# Fitting a nanobody to the molybdopterin synthase sulfur carrier subunit

This site on the molybdopterin synthase sulfur carrier subunit posed a problem of mixed chemistry. Nonpolar side chains on its strands lay beside charged helical residues, a polar loop and a tail rich in proline and glycine. A binder had to cover the oily surfaces without leaving polar groups stripped of water and unpaired.

Target sequence: MKVKVLFFASCREMAGTKETSLELPGDSSSIAQLREHIVKKLPGLQPVAATVTLALNQEYLDPEQDAPLKEGDEVAFIPPISGG

Starting nanobody: ELQLVESGGGLVQAGGSLTVSCAASGRLFGYIYMGWSRQAPGKERELVAGIVDGEFTVYADSVKGRFTISRDNAKNTLYLQMNSLKPEDTAMYYCAAAREYYLPGGGLSGTDYWGQGTQVTVSG

Co-folded model of the target and the binder:
């Protein structure tokens, strides 16, 4: 399956792009697998990929929460707002 | 130094609408995140809505479809339009803005600014 991944601010600099299309195995991939596979495609994200706040289709996800993905989903890497 | 002042809170009946505003003392462009959080009595503060990089909007599941975040750069103001209000929306609403910077060693950290809050009370 393919998902669209968006990057903002420092995540954009780490990724080297503001967006990418990520191929995930099968039709049962999840946010956890996205975090692993995105680093393989864009190694610059390694420092943050496991912990950064994500939004699935413009909805915030809990950092510990996993969620299923489907073809055409949009996942955004949201910069931290209370980590500083 | 950025200062944020919320206004527009008040008492509203369930099913009603209310707009809260956040006035900034400095330029809001250049902040990567602007948004609203809320804290109900006895609960932890939660994210409600945000604008990332000026255009990408994000919402908590509990308010999606009912609340709309927007901004007016000319007025240095962030808005939250709240429709179909429920008693569960009763909370102190806080405006926040964050500037992002890169730490040595590959981490992310941001400096965030918070307002003092405006109370929204929804009577059933």
């Amino acid at each position: 399956m393919k998902v669209k991944v968006l990057f903002f601010a420092s995540c954009r600099e780490m990724a080297g792009t503001k967006e990418t299309s990520l191929e995930l195995p099968g039709d049962s991939s999840s946010i956890a697998q996205l975090r692993e596979h995105i680093v393989k495609k864009l190694p610059g994200l390694q420092p943050v990929a496991a912990t950064v706040t994500l939004a699935l289709n413009q909805e915030y996800l809990d950092p510990e929460q996993d969620a299923p993905l489907k073809e055409g989903d949009e996942v955004a890497f949201i910069p931290p707002i209370s980590g500083g | 130094e950025l200062q944020l002042v919320e206004s527009g809170g008040g008492l509203v009946q369930a099913g009603g609408s209310l707009t809260v505003s956040c006035a900034a003392s400095g330029r809001l462009f250049g902040y990567i995140y602007m948004g609203w959080s809320r804290q109900a009595p006895g609960k932890e503060r939660e994210l409600v809505a945000g604008i990332v990089d000026g255009e990408f909007t994000v919402y908590a599941d509990s308010v999606k479809g009912r609340f709309t975040i927007s901004r007016d750069n000319a007025k240095n103001t962030l808005y939250l339009q709240m429709n179909s209000l429920k008693p569960e929306d009763t909370a102190m609403y806080y405006c926040a803005a964050a500037r992002e910077y890169y730490l040595p060693g590959g981490g992310l950290s941001g400096t965030d600014y918070w307002g003092q809050g405006t109370q929204v009370t929804v009577s059933g």

Residues are numbered sequentially along each chain, not by an antibody convention. All structures and binding effects described here were inferred by computation, not observed. Each design was made from the best so far, the incumbent, and compared with it.

## 1. D112->I

The CDR3 mutation D112->I tied with the starting design in silico and was not kept. Aspartate had rested against target I81, and isoleucine touched both I81 and S82. Binder A98 lost its own contact with I81, which may have offset any gain.

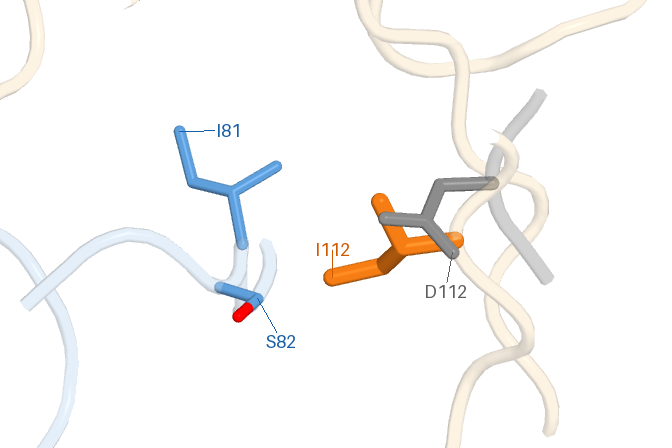
D112->I beside target I81 and S82, with the old side chain gray, the new one orange and target residues blue. Dashes in these pictures mark polar contacts in a single prediction; some don't hold up in repeat predictions, and the text doesn't count them.

## 2. G110->I

G110->I, also in CDR3, outperformed the start in silico and became the incumbent. Glycine had made no lasting contact, whereas isoleucine lay against target P79 and P80, plausibly burying their nonpolar rings. Binder D53, Y102 and D112 gained hydrogen bonds, although Y102 and L108 lost some packing.

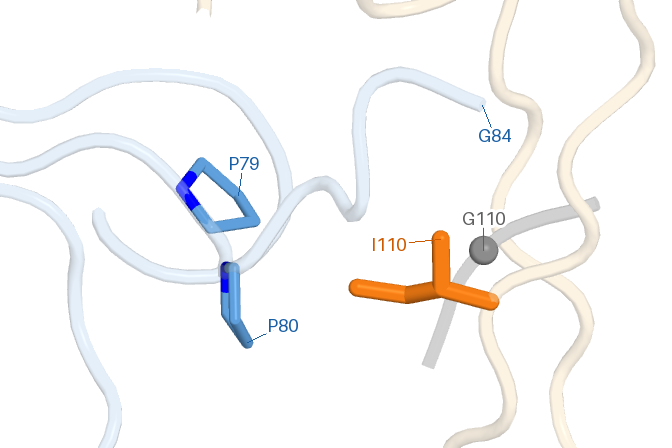
G110->I with target P79, P80 and G84.

## 3. E100->H

With E100->H, the design underperformed in silico, so glutamate stayed in CDR3. It had hydrogen-bonded to both the side chain and backbone of target S10. Histidine kept the side-chain bond and reached target P79 and P80, but this apparently did not repay losing the S10 backbone bond and the bond from binder Y102 to target E13.

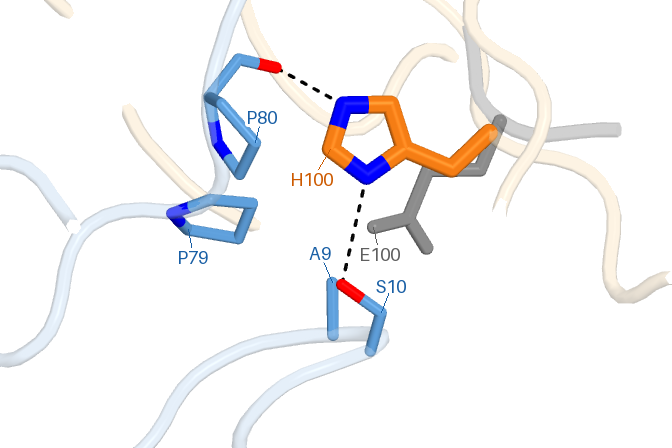
E100->H among target A9, S10, P79 and P80.

## 4. D53->W

The CDR2 mutation D53->W underperformed severely in silico and was rejected. Aspartate had touched target F8, hydrogen-bonded to the A9 backbone and formed a salt bridge with R12. The variant yielded no reliable complex, so a mismatch between the bulky indole and this partly polar spot was only an inference.

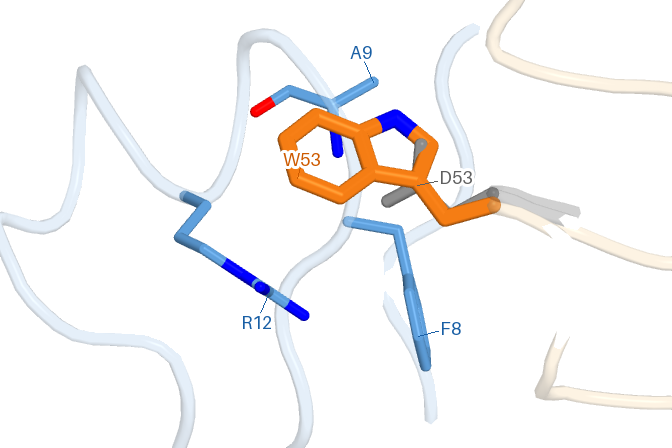
D53->W near target F8, A9 and R12.

## 5. F56->Y

F56->Y outperformed the incumbent in silico and was carried forward. Either ring at this CDR2 position lay against target L6, F8, Q58 and A76, and binder V58 now also touched Q58. Tyrosine preserved the aromatic packing while adding a hydroxyl, but no new hydrogen bond explained its advantage.

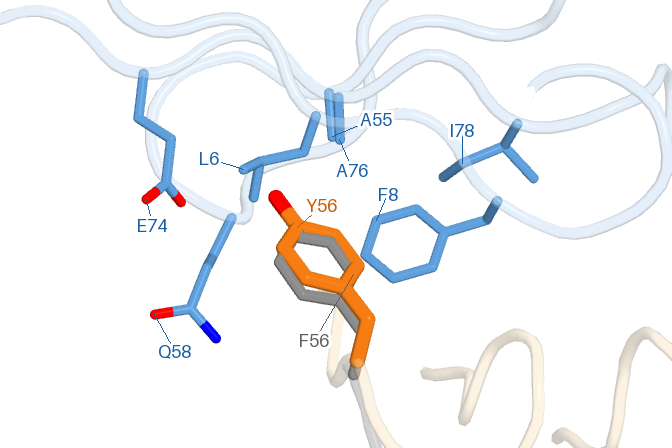
F56->Y with target residues including L6, F8, Q58 and A76.

## 6. Y102->R

In silico, Y102->R made no appreciable difference, and tyrosine remained. At this CDR3 position, a hydrogen bond to target E13 became a salt bridge. The cost of desolvating a charge pair may have cancelled its added attraction.

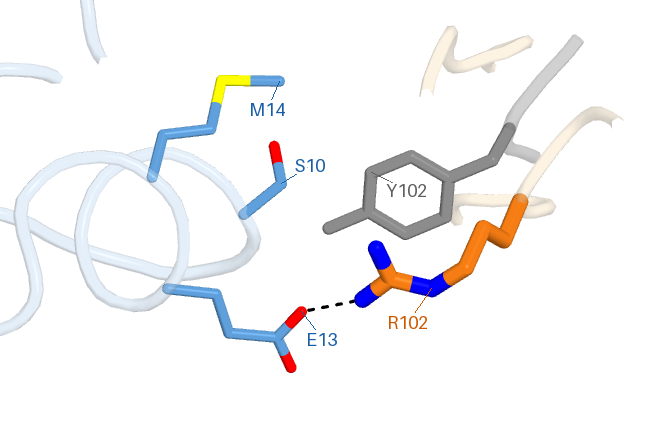
Y102->R beside target S10, E13 and M14.

## 7. Y56->D

Y56->D underperformed by a wide margin in silico and was discarded. Tyrosine had covered target L6, F8, Q58 and A76, while the variant could not be placed with confidence. A short carboxylate was probably a poor cover for this largely nonpolar patch.

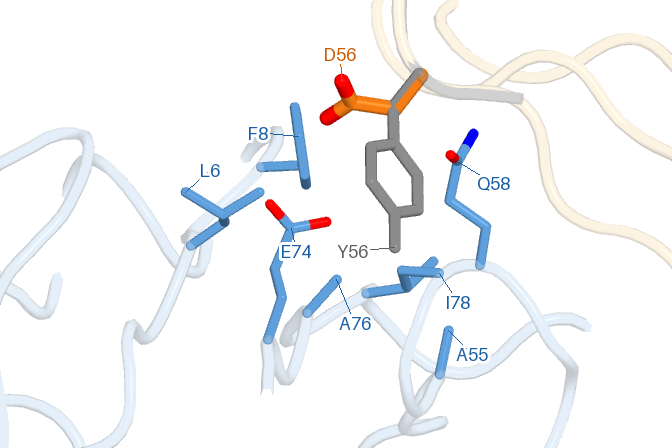
Y56->D laid onto the earlier design's pose, near target L6, F8, Q58 and A76.

## 8. G50->Y + D53->L

The CDR2 pair G50->Y + D53->L greatly underperformed in silico, leaving the incumbent in place. G50 had only grazed target Y60, while D53 had touched target F8 and A9 and bonded to the A9 backbone. No dependable binding geometry emerged. Crowding by tyrosine or leucine's inability to make that bond could have been responsible, but the effects were not separated.

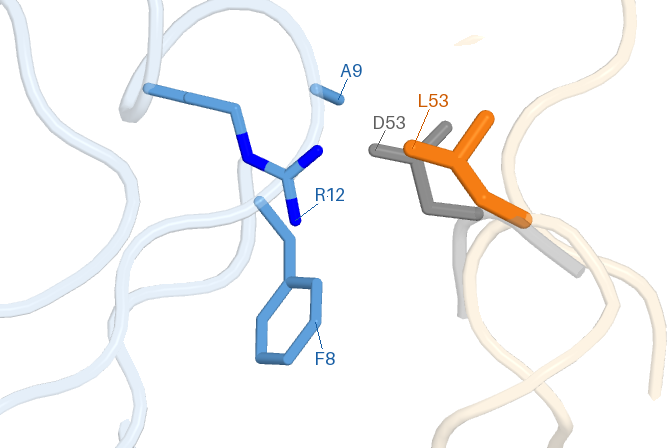
D53->L laid onto the earlier design's pose, with target F8, A9 and R12.

## 9. G106->S

G106->S ran level with the incumbent in silico and was not adopted. Neither residue at this CDR3 position engaged the target consistently. Binder Y102 lost its hydrogen bond to target E13 without evident cost, suggesting that this bond contributed little.

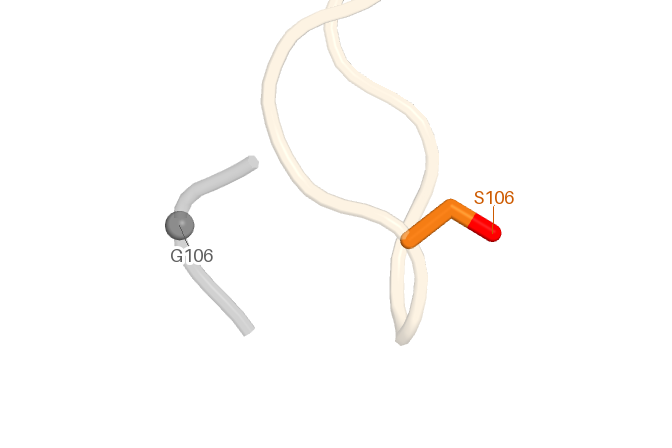
G106->S with the old binder laid onto the new pose and no target residue close enough to draw.

## 10. V58->L

The design bearing V58->L roughly matched the incumbent in silico, so CDR2 kept its valine. Valine had contacted target Q58, E59 and Y60. Leucine gave up E59, while binder R45 gained a contact with target G83, so the extra carbon seemed merely to redistribute packing.

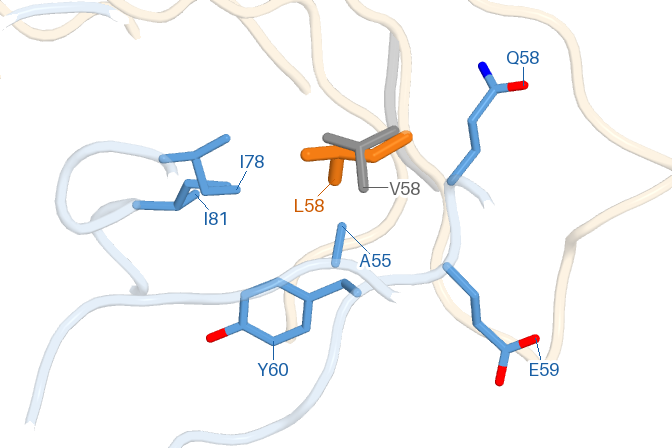
V58->L with target residues including Q58, E59 and Y60.

## 11. I32->V + A98->L

Together, I32->V + A98->L outperformed in silico, and both were kept. In CDR1, valine retained isoleucine's contacts with target A9 and P79. In CDR3, leucine reached target I81, which the incumbent's alanine had not held. Binder L47 also met I81 and the G50 backbone bonded to target Y60, although binder W114 left target G84. Better burial of I81 was a plausible cause, but neither mutation was tested alone.

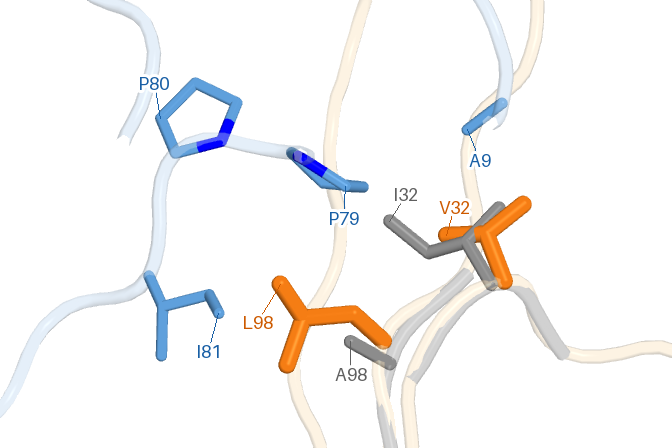
I32->V + A98->L with target A9, P79, P80 and I81.

## 12. L28->T

L28->T gave a new incumbent, outperforming its parent in silico. Neither leucine nor threonine at this CDR1 position made a persistent contact with the target, so the interface did not explain the gain.

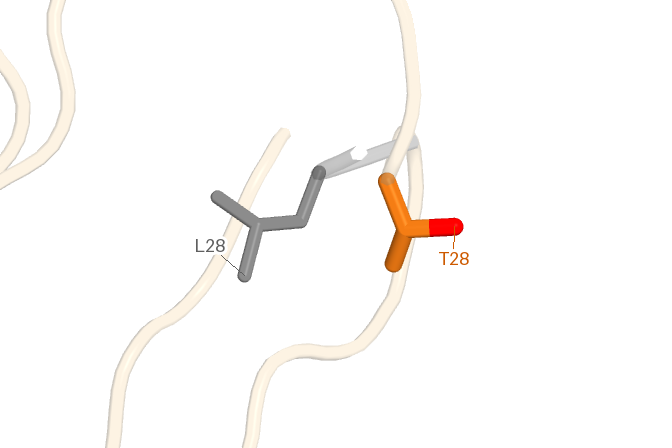
L28->T, with no target residue near enough to draw.

## 13. Y56->W

Enlarging the ring with Y56->W underperformed in silico, and tyrosine stayed. Tryptophan kept the contacts with target L6, F8, Q58 and A76 and added A55, while binder K64 gained a salt bridge to target E59. However, binder E55 left target F8, and binder T57 lost a hydrogen bond to Q58. The larger ring may have unsettled its neighbors.

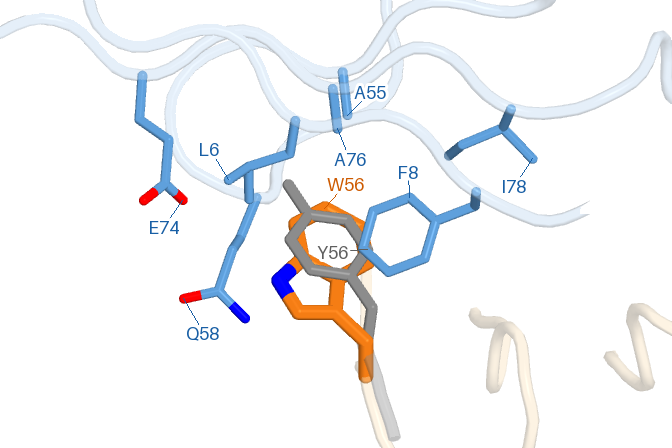
Y56->W near target L6, F8, A55, Q58 and A76.

## 14. D53->W + D112->A

The combination D53->W + D112->A underperformed in silico and was dropped. Tryptophan leaned on target A9 and R12, replacing aspartate's F8 contact and its bond to the A9 backbone. Alanine forfeited the hydrogen bond to target S82, and binder R45 disengaged from target G83. Lost polar pairing at either position could have contributed.

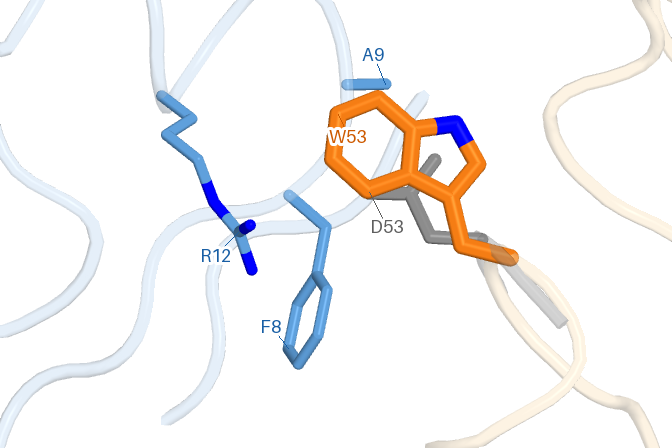
D53->W beside target F8, A9 and R12.

## 15. V52->I + Y56->S

In silico, V52->I + Y56->S underperformed heavily, and neither mutation was retained. V52 had sat against target F8 and I78, and Y56 against target L6, F8, Q58 and A76. The variant had no trustworthy placement. Loss of the ring was a likely cause, consistent with Y56->D, though isoleucine may have shared the blame.

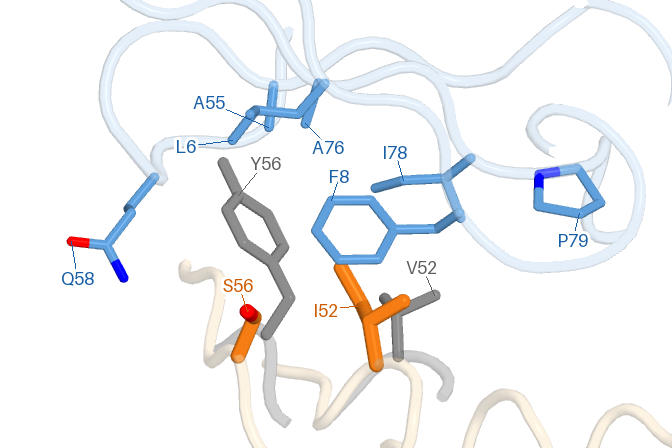
V52->I + Y56->S with target residues including L6, F8, A76 and I78.

## 16. Y31->I + D112->E

Y31->I + D112->E outperformed the incumbent in silico and replaced it. Position 31 in CDR1 had no stable target contact before or after. Aspartate 112 had bonded to the side chain of target S82, and the longer glutamate bonded to its backbone too. Binder V52 and L98 also gained contact with target P79. The added reach may have helped, but credit belonged to the pair.

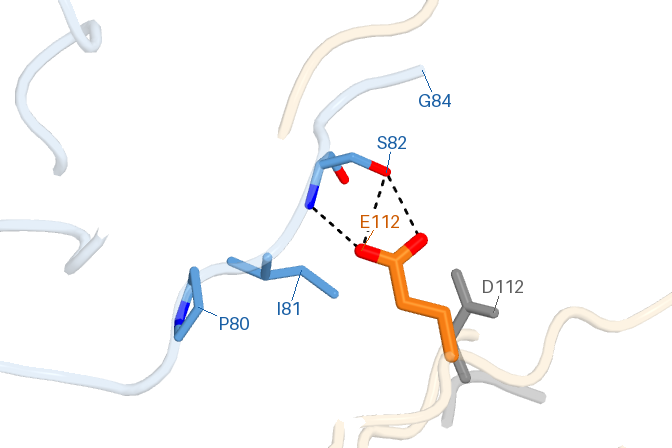
D112->E with target P80, I81, S82 and G84.

## 17. Y33->D

The CDR1 mutation Y33->D underperformed sharply in silico and was rejected. Tyrosine had hydrogen-bonded to target Y60 and packed against I81, whereas aspartate only brushed I78, P79 and I81. Binder V32 and V52 also lost target P79. New polar contacts from binder D53 and Y56 apparently could not replace a side chain that supplied both packing and a hydrogen bond.

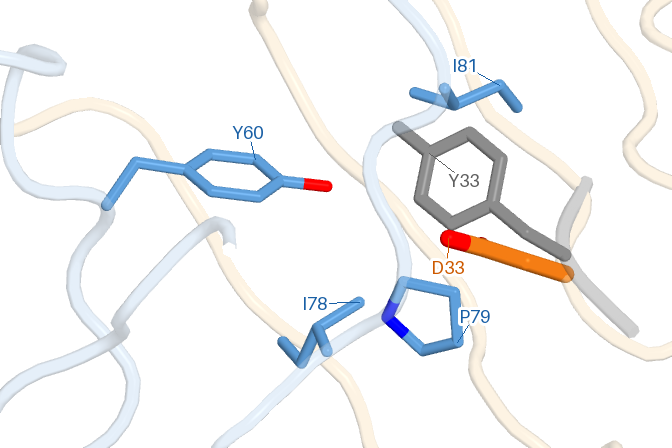
Y33->D among target Y60, I78, P79 and I81.

## What the target wanted from a binder

Design 16 was the best overall, far outperforming the start in silico with a confidently predicted interface. It carried L28->T + Y31->I + I32->V + F56->Y + A98->L + G110->I + D112->E.

Final nanobody: ELQLVESGGGLVQAGGSLTVSCAASGRTFGIVYMGWSRQAPGKERELVAGIVDGEYTVYADSVKGRFTISRDNAKNTLYLQMNSLKPEDTAMYYCAALREYYLPGGGLSITEYWGQGTQVTVSG

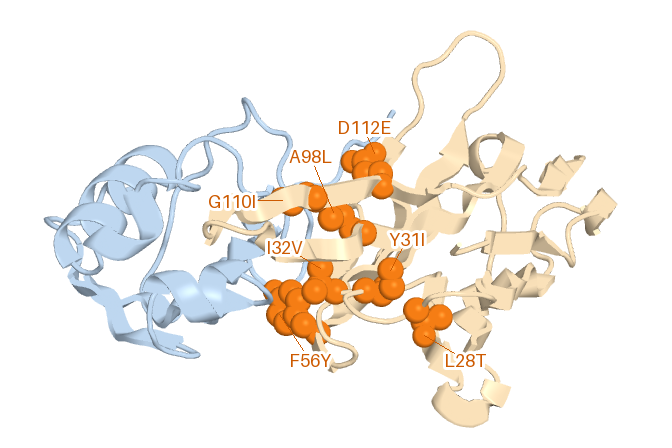
The final complex, with the target pale blue, the binder pale orange and side chains that differ from the start as orange spheres.

The predictions favored an aromatic ring at binder position 56 over target L6, F8 and A76, with tyrosine preferred to phenylalanine or tryptophan. Nearby, binder T57 and Y59 made backbone hydrogen bonds to the target loop containing Q58 and Y60. Along target P79 to I81, the favored design placed aliphatic side chains at positions 32, 52, 98 and 110, while its Y33 bridged target Y60 and I81. Carboxylates were favored at binder positions 53, 100 and 112, where they bonded to the target backbone at A9, S10 and S82.

The predictions argued against small polar replacements for binder Y33 or Y56, bulky nonpolar residues at 53, and histidine at 100. Extra contacts or a new salt bridge did not by themselves improve modelled binding. Added packing seemed most useful where it left the hydrogen bonds to the target backbone intact.